The starting design, an 86-residue minibinder, sat with its first two helices against the target, a phage gp6-like head-tail connector protein from Fusobacteriaceae.

Target: MIDLTKTKEYLRIDESDEDNFIEMLIEFSKEEIANSTGVTFDSGGSFKTYELAQLIIITDRYENRGSQDLEFKPNNILSSLYTKLKYSDLNV

Starting design: SEERRLREEALDLLEDIIMRAGGDPRIQWAQDAHAALVGPPSLATYREQLTQMRAARRRQPIDDPVIERLGDETERLIERLIALRQ

Predicted starting complex, target first:
């Protein structure tokens, strides 16, 4: 399951100055995936597909953290991961 | 089914490649293959993706032996999917 340590490794962050912000992005990614797929962290958070979707969302939000741009950019891989999550055995 | 199992294995390997590459544009072929394989299965799709991923990997190789091994195994799985439908 994704946690602060795994997320910081993926983002290549060694410092702790932004830990609270990164924790907030982890929570945001859970809400975003549930909203888009119906799959909750409790039901699917240990699957690699779910973890990759979280990391992609977190990376996007971290890299755009000061942006006033709320427009979703098209992301073909995230849409593909969502398709897999929606039609997995977790959702029937 | 054997086909469903092979497709799921290929998708898992593609996700491992994407996670390890961290957004490197040279693995666009892995993202394209993932999108194709989550869709309806067809012989034409499998052949197209095998051709396109081989070409992309030759044109823009990634100097990462783990990614190269995962790519090689993904191609073998797609070859098996093609064989099931021939």

Binder helix 1 paired acidic side chains with target K48 and K84 and laid hydrophobic ones against L52, L55 and I77. Helix 2 covered target I77, S80, L81 and T83. All structures and binding effects described here were computed, not measured, and may be mistaken. Mutations always refer to the binder, and each variant was built on and compared with the baseline, the best design up to that point.

M19->E/Q31->F replaced a methionine lying against target L52 and L55 and a glutamine touching target I77. The pair made for a worse predicted binder. F31 still met I77, while E19 kept L52 but lost L55. A carboxylate probably suited these leucines poorly, although the two mutations were not tested separately.

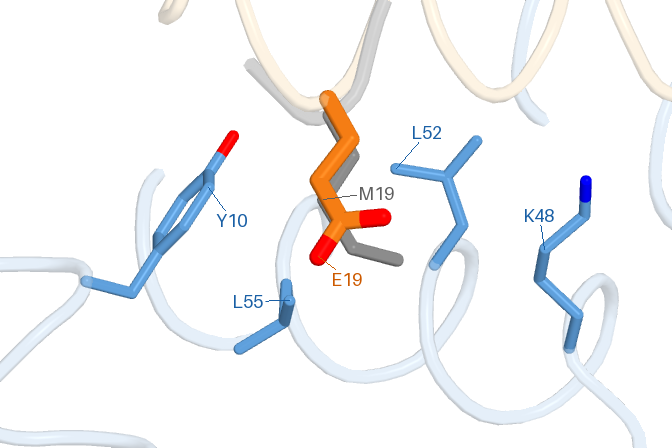
M19->E, with the old side chain in gray, the new one in orange, and target Y10, K48, L52 and L55 in blue. Dashes in these pictures mark polar contacts in a single prediction; the discussion ignores those that don't recur across predictions.

E15->H altered a glutamate that formed a salt bridge with target K84, hydrogen-bonded to T49, and rested against T49, L52 and L81. It greatly impaired predicted binding. The variant could not be placed reliably on the target. Histidine is shorter and lacks the negative charge, so it probably could not sustain the same polar network.

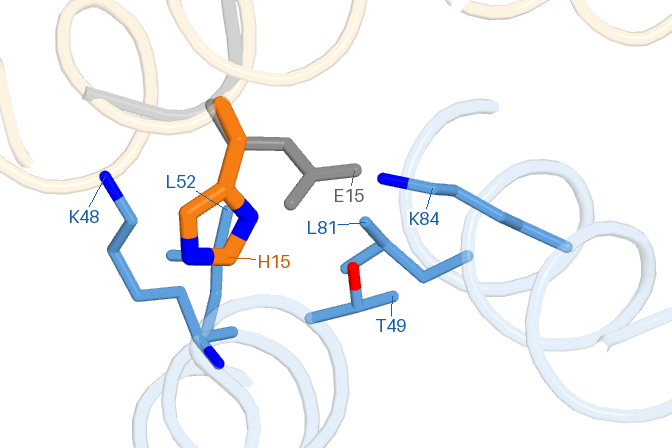
E15->H, overlaid on the baseline pose, with target K48, T49, L52, L81 and K84.

D12->E/E15->I changed that same glutamate along with an aspartate that also paired with target K84. Given these mutations, binding was expected to be sharply diminished, and no reliable binding pose emerged. Position 12 kept its charge, making the loss of the E15 carboxylate the likelier cause, though neither mutation was isolated.

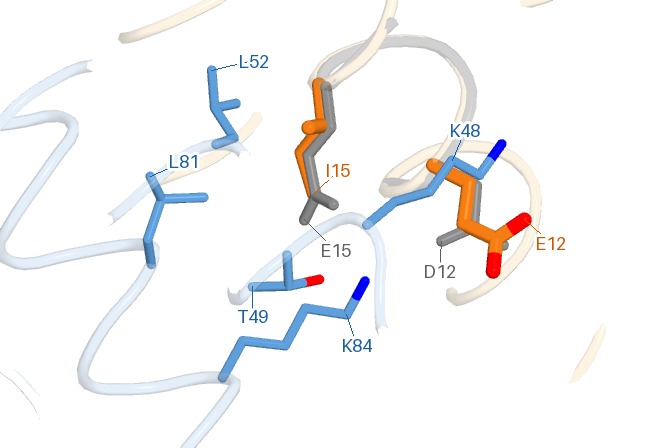
D12->E/E15->I, overlaid on the baseline pose, with target K48, T49, L52, L81 and K84.

G22->P replaced a loop glycine that only grazed target Y10. The predicted result was an essentially unchanged binder. The proline ring settled against Y10, but this contact apparently brought no net benefit, and glycine was retained.

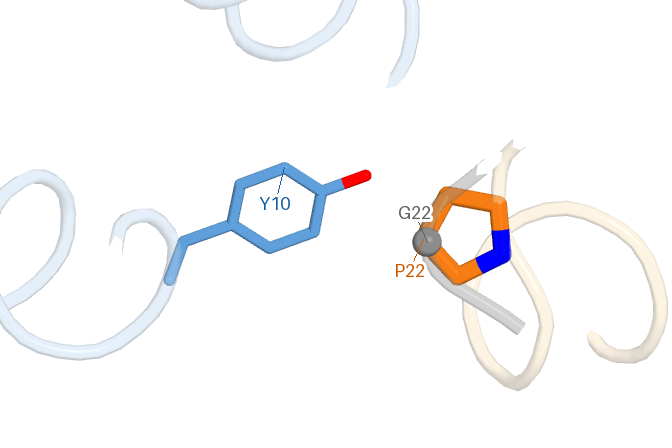
G22->P beside target Y10.

Q31->I put a branched hydrophobic side chain where glutamine had leaned on target I77. It did little to move predicted binding. Isoleucine touched the same residue, suggesting that this contact did not depend on the glutamine amide.

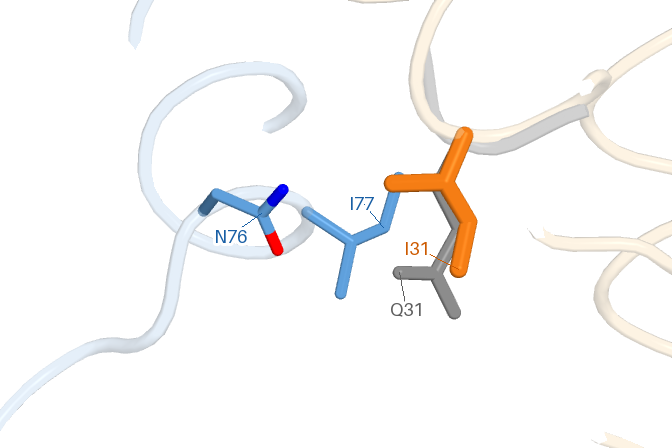
Q31->I with target N76 and I77.

V38->A shortened a helix 2 residue that rested on target T83. Binding was expected to be diminished. Alanine only brushed target S80 and T83, and the backbone hydrogen bonds linking binder H34 and A35 to S80 disappeared. The bulk of valine may have helped seat this stretch of helix.

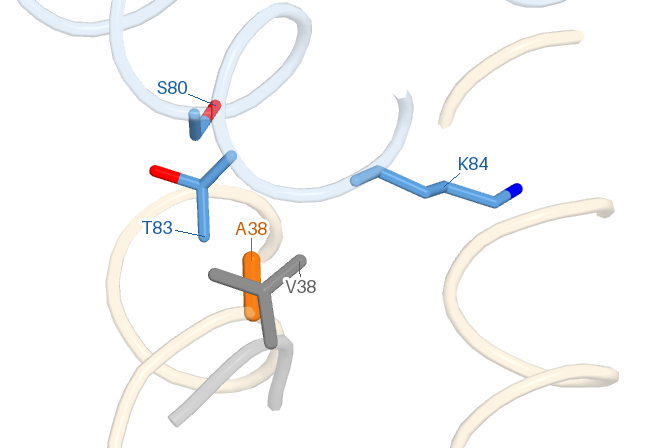
V38->A with target S80, T83 and K84.

V38->L lengthened the same side chain beside target T83. It made for a worse binder in the predictions. Leucine met target S80 and K84 instead of T83, while binder L11 lost contact with K84 and A35 lost its backbone hydrogen bond to S80. Together with the alanine result, this suggested a space best fitted by a valine-sized group.

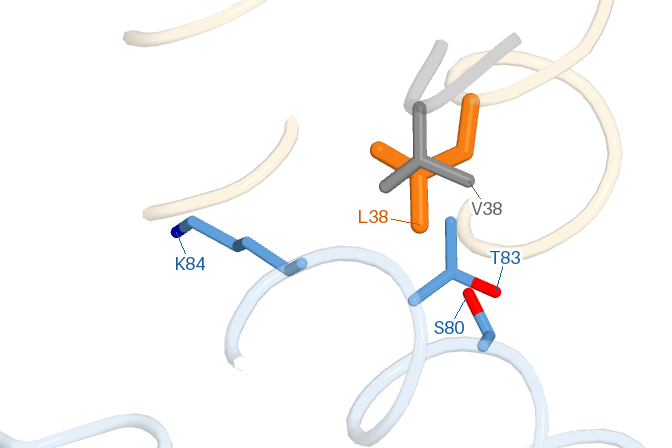
V38->L with target S80, T83 and K84.

I18->T introduced a smaller, polar residue where isoleucine spanned target L52 and I77. Computed binding stayed about level. Threonine reached only L52, binder M19 slipped off target L55, and the backbone hydrogen bonds to target S80 were lost. The contacts did not explain why these losses were tolerated.

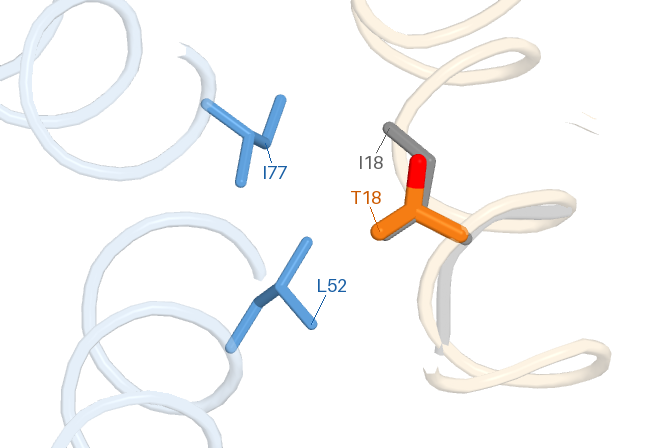
I18->T with target L52 and I77.

D12->Y substituted an aromatic ring for the aspartate paired with target K84. Given this mutation, weaker binding was expected. Tyrosine lay against target K48 and hydrogen-bonded to it, but the salt bridge was gone, as was the contact between binder M19 and target L55. An acid probably suited this lysine-bearing surface better than a neutral ring.

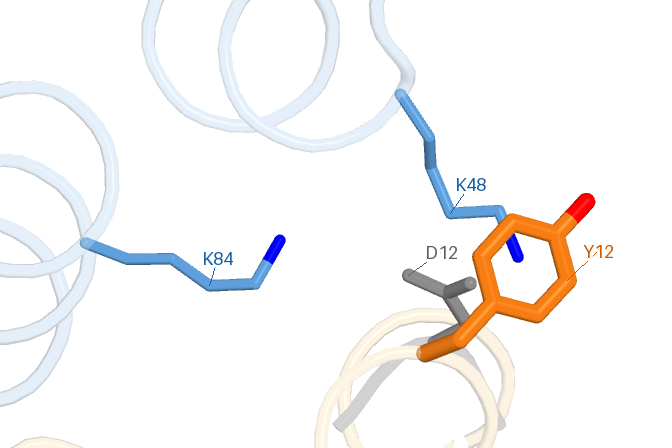
D12->Y with target K48 and K84.

D16->P replaced the helix 1 aspartate that formed a salt bridge with target K48. It made for a binder of about the same predicted strength. Proline had no persistent target contact, so the bridge seemed dispensable in this design. The usual cost of proline in a helix was not evident.

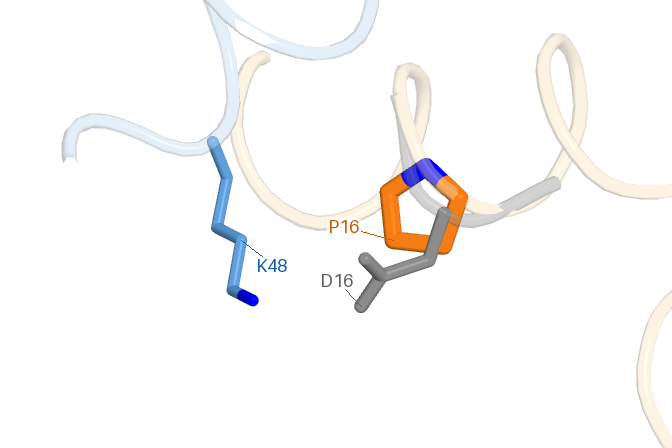
D16->P with target K48.

R4->N changed an arginine near the start of helix 1 that had glancing contact with target D89. It hardly shifted predicted binding, and the starting design remained the baseline. Asparagine found no lasting partner, consistent with a peripheral position. Binder M19 also lost target L55, suggesting that this loss alone did not account for the earlier declines.

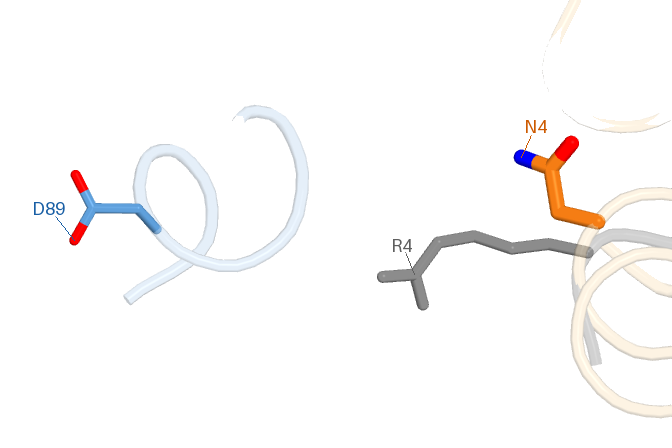
R4->N with target D89.

H34->F replaced a histidine that lay against target I77, S80 and L81 and made hydrogen bonds to S80, including a backbone one. Binding was expected to improve, and the variant became the baseline. Phenylalanine covered the same residues and added target K84. Elsewhere, binder D12 switched its salt bridge from target K84 to K48, E15 left L81, and A35 lost its backbone hydrogen bond to S80. A larger, nonpolar ring on this fairly hydrophobic patch apparently outweighed the lost hydrogen bonds.

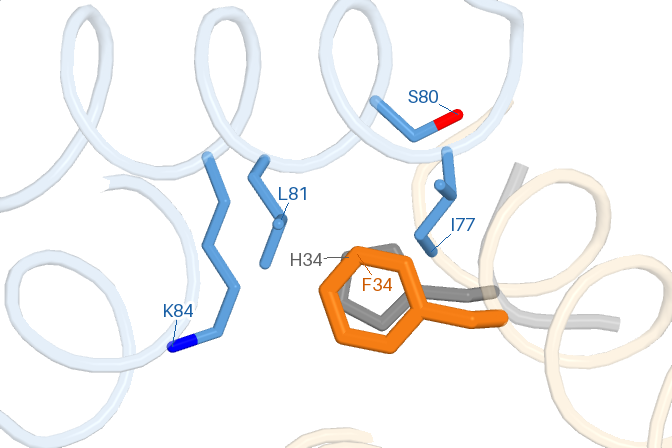
H34->F with target I77, S80, L81 and K84.

I18->M exchanged the isoleucine touching target L52 and I77 for a longer, unbranched side chain. It made for a better predicted binder and was carried forward with F34. Methionine had the same partners, so the contacts alone did not explain the gain. Its flexibility may have allowed a closer fit than either isoleucine or threonine, both of which branch near the backbone.

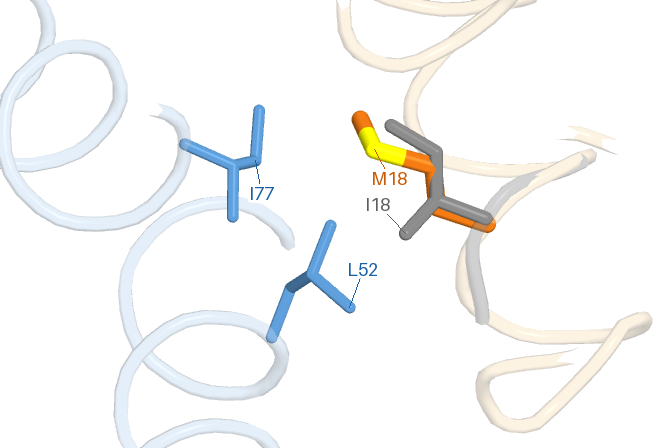
I18->M with target L52 and I77.

G23->P/Q31->K altered a loop glycine that skimmed target Y10 and the glutamine beside target I77. The pair improved predicted binding, and both mutations joined the baseline. Proline nestled against target Y10 and T59, while lysine maintained the I77 contact. Added packing and a stiffer loop offered a plausible explanation, but neither mutation could be credited separately.

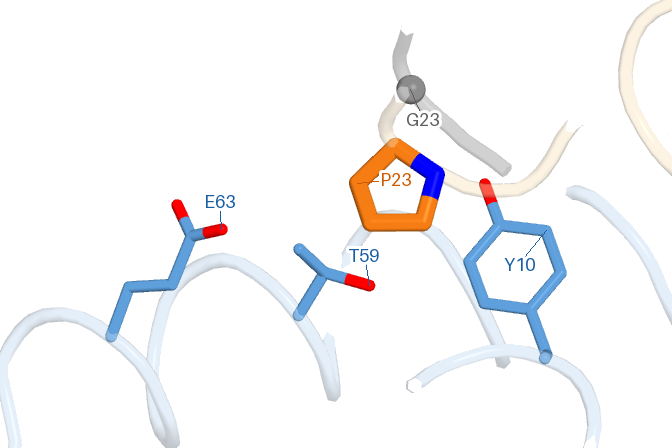
G23->P with target Y10, T59 and E63.

E8->H/E15->R changed two glutamates. E8 lightly touched target N91, whereas E15 bridged to target K84, hydrogen-bonded to T49, and lay against K48, T49 and L52. Given both mutations, binding was expected to be greatly diminished. H8 only brushed target V92. R15 still met K48 and L52 but brought its positive charge close to that lysine, and binder D12 and D16 lost their salt bridges to it. Charge reversal was the likely cause, in line with the other variants lacking E15, although H8 could have contributed.

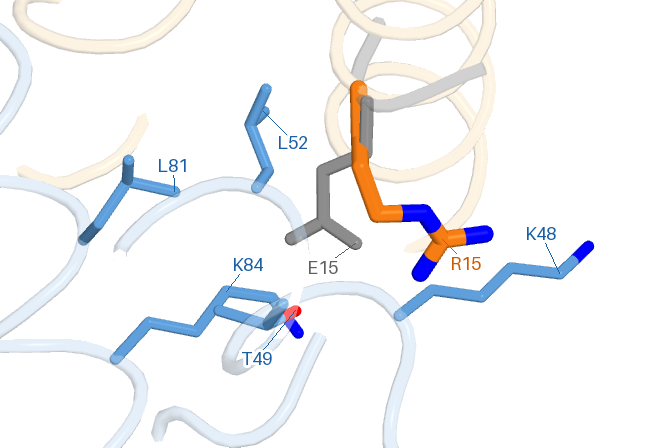
E15->R with target K48, T49, L52, L81 and K84.

G22->I replaced the loop glycine that now sat at the edge of target Y10 and R12. It made for a far worse predicted binder and was not kept. Isoleucine engaged target Y10 and I56, but neighboring binder P23 lost target T59. Since proline had been tolerated here in the starting design, glycine itself did not appear essential. The bulkier isoleucine may instead have displaced the loop.

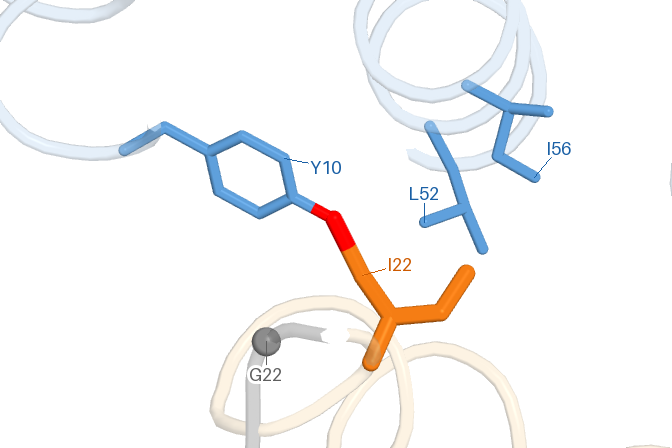
G22->I, with the baseline binder overlaid on the new pose, beside target Y10, L52 and I56.

The best design overall carried I18->M/G23->P/Q31->K/H34->F. It was predicted to bind far better than the starting design, and its confidently modeled interface also included backbone hydrogen bonds from binder R20 and A21 to target R12.

Final design: SEERRLREEALDLLEDIMMRAGPDPRIQWAKDAFAALVGPPSLATYREQLTQMRAARRRQPIDDPVIERLGDETERLIERLIALRQ

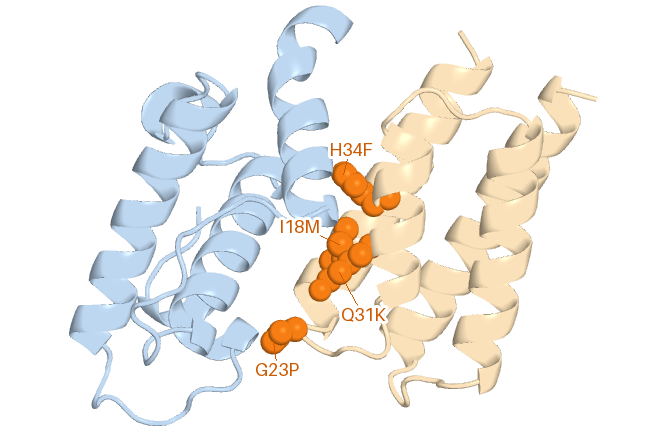
The final complex, with the target in pale blue, the binder in pale orange, and side chains differing from the start as orange spheres.

Against this target, the predictions favored hydrophobic packing flanked by acidic residues. On binder helix 1, that meant glutamate at 15 for target T49 and K84, an acid at 12 within reach of K48 or K84, methionine at 18 across L52 and I77, and probably a nonpolar residue at 19. On helix 2, they favored phenylalanine at 34 over target I77, S80, L81 and K84, and valine at 38 beside T83. Proline at binder position 23, against target Y10 and T59, was favored in combination with lysine at 31, while positions 4 and 16 appeared less demanding. The predictions argued against removing or reversing the charge at binder position 15, placing tyrosine at 12, shrinking or enlarging the valine at 38, and crowding the loop with isoleucine at 22.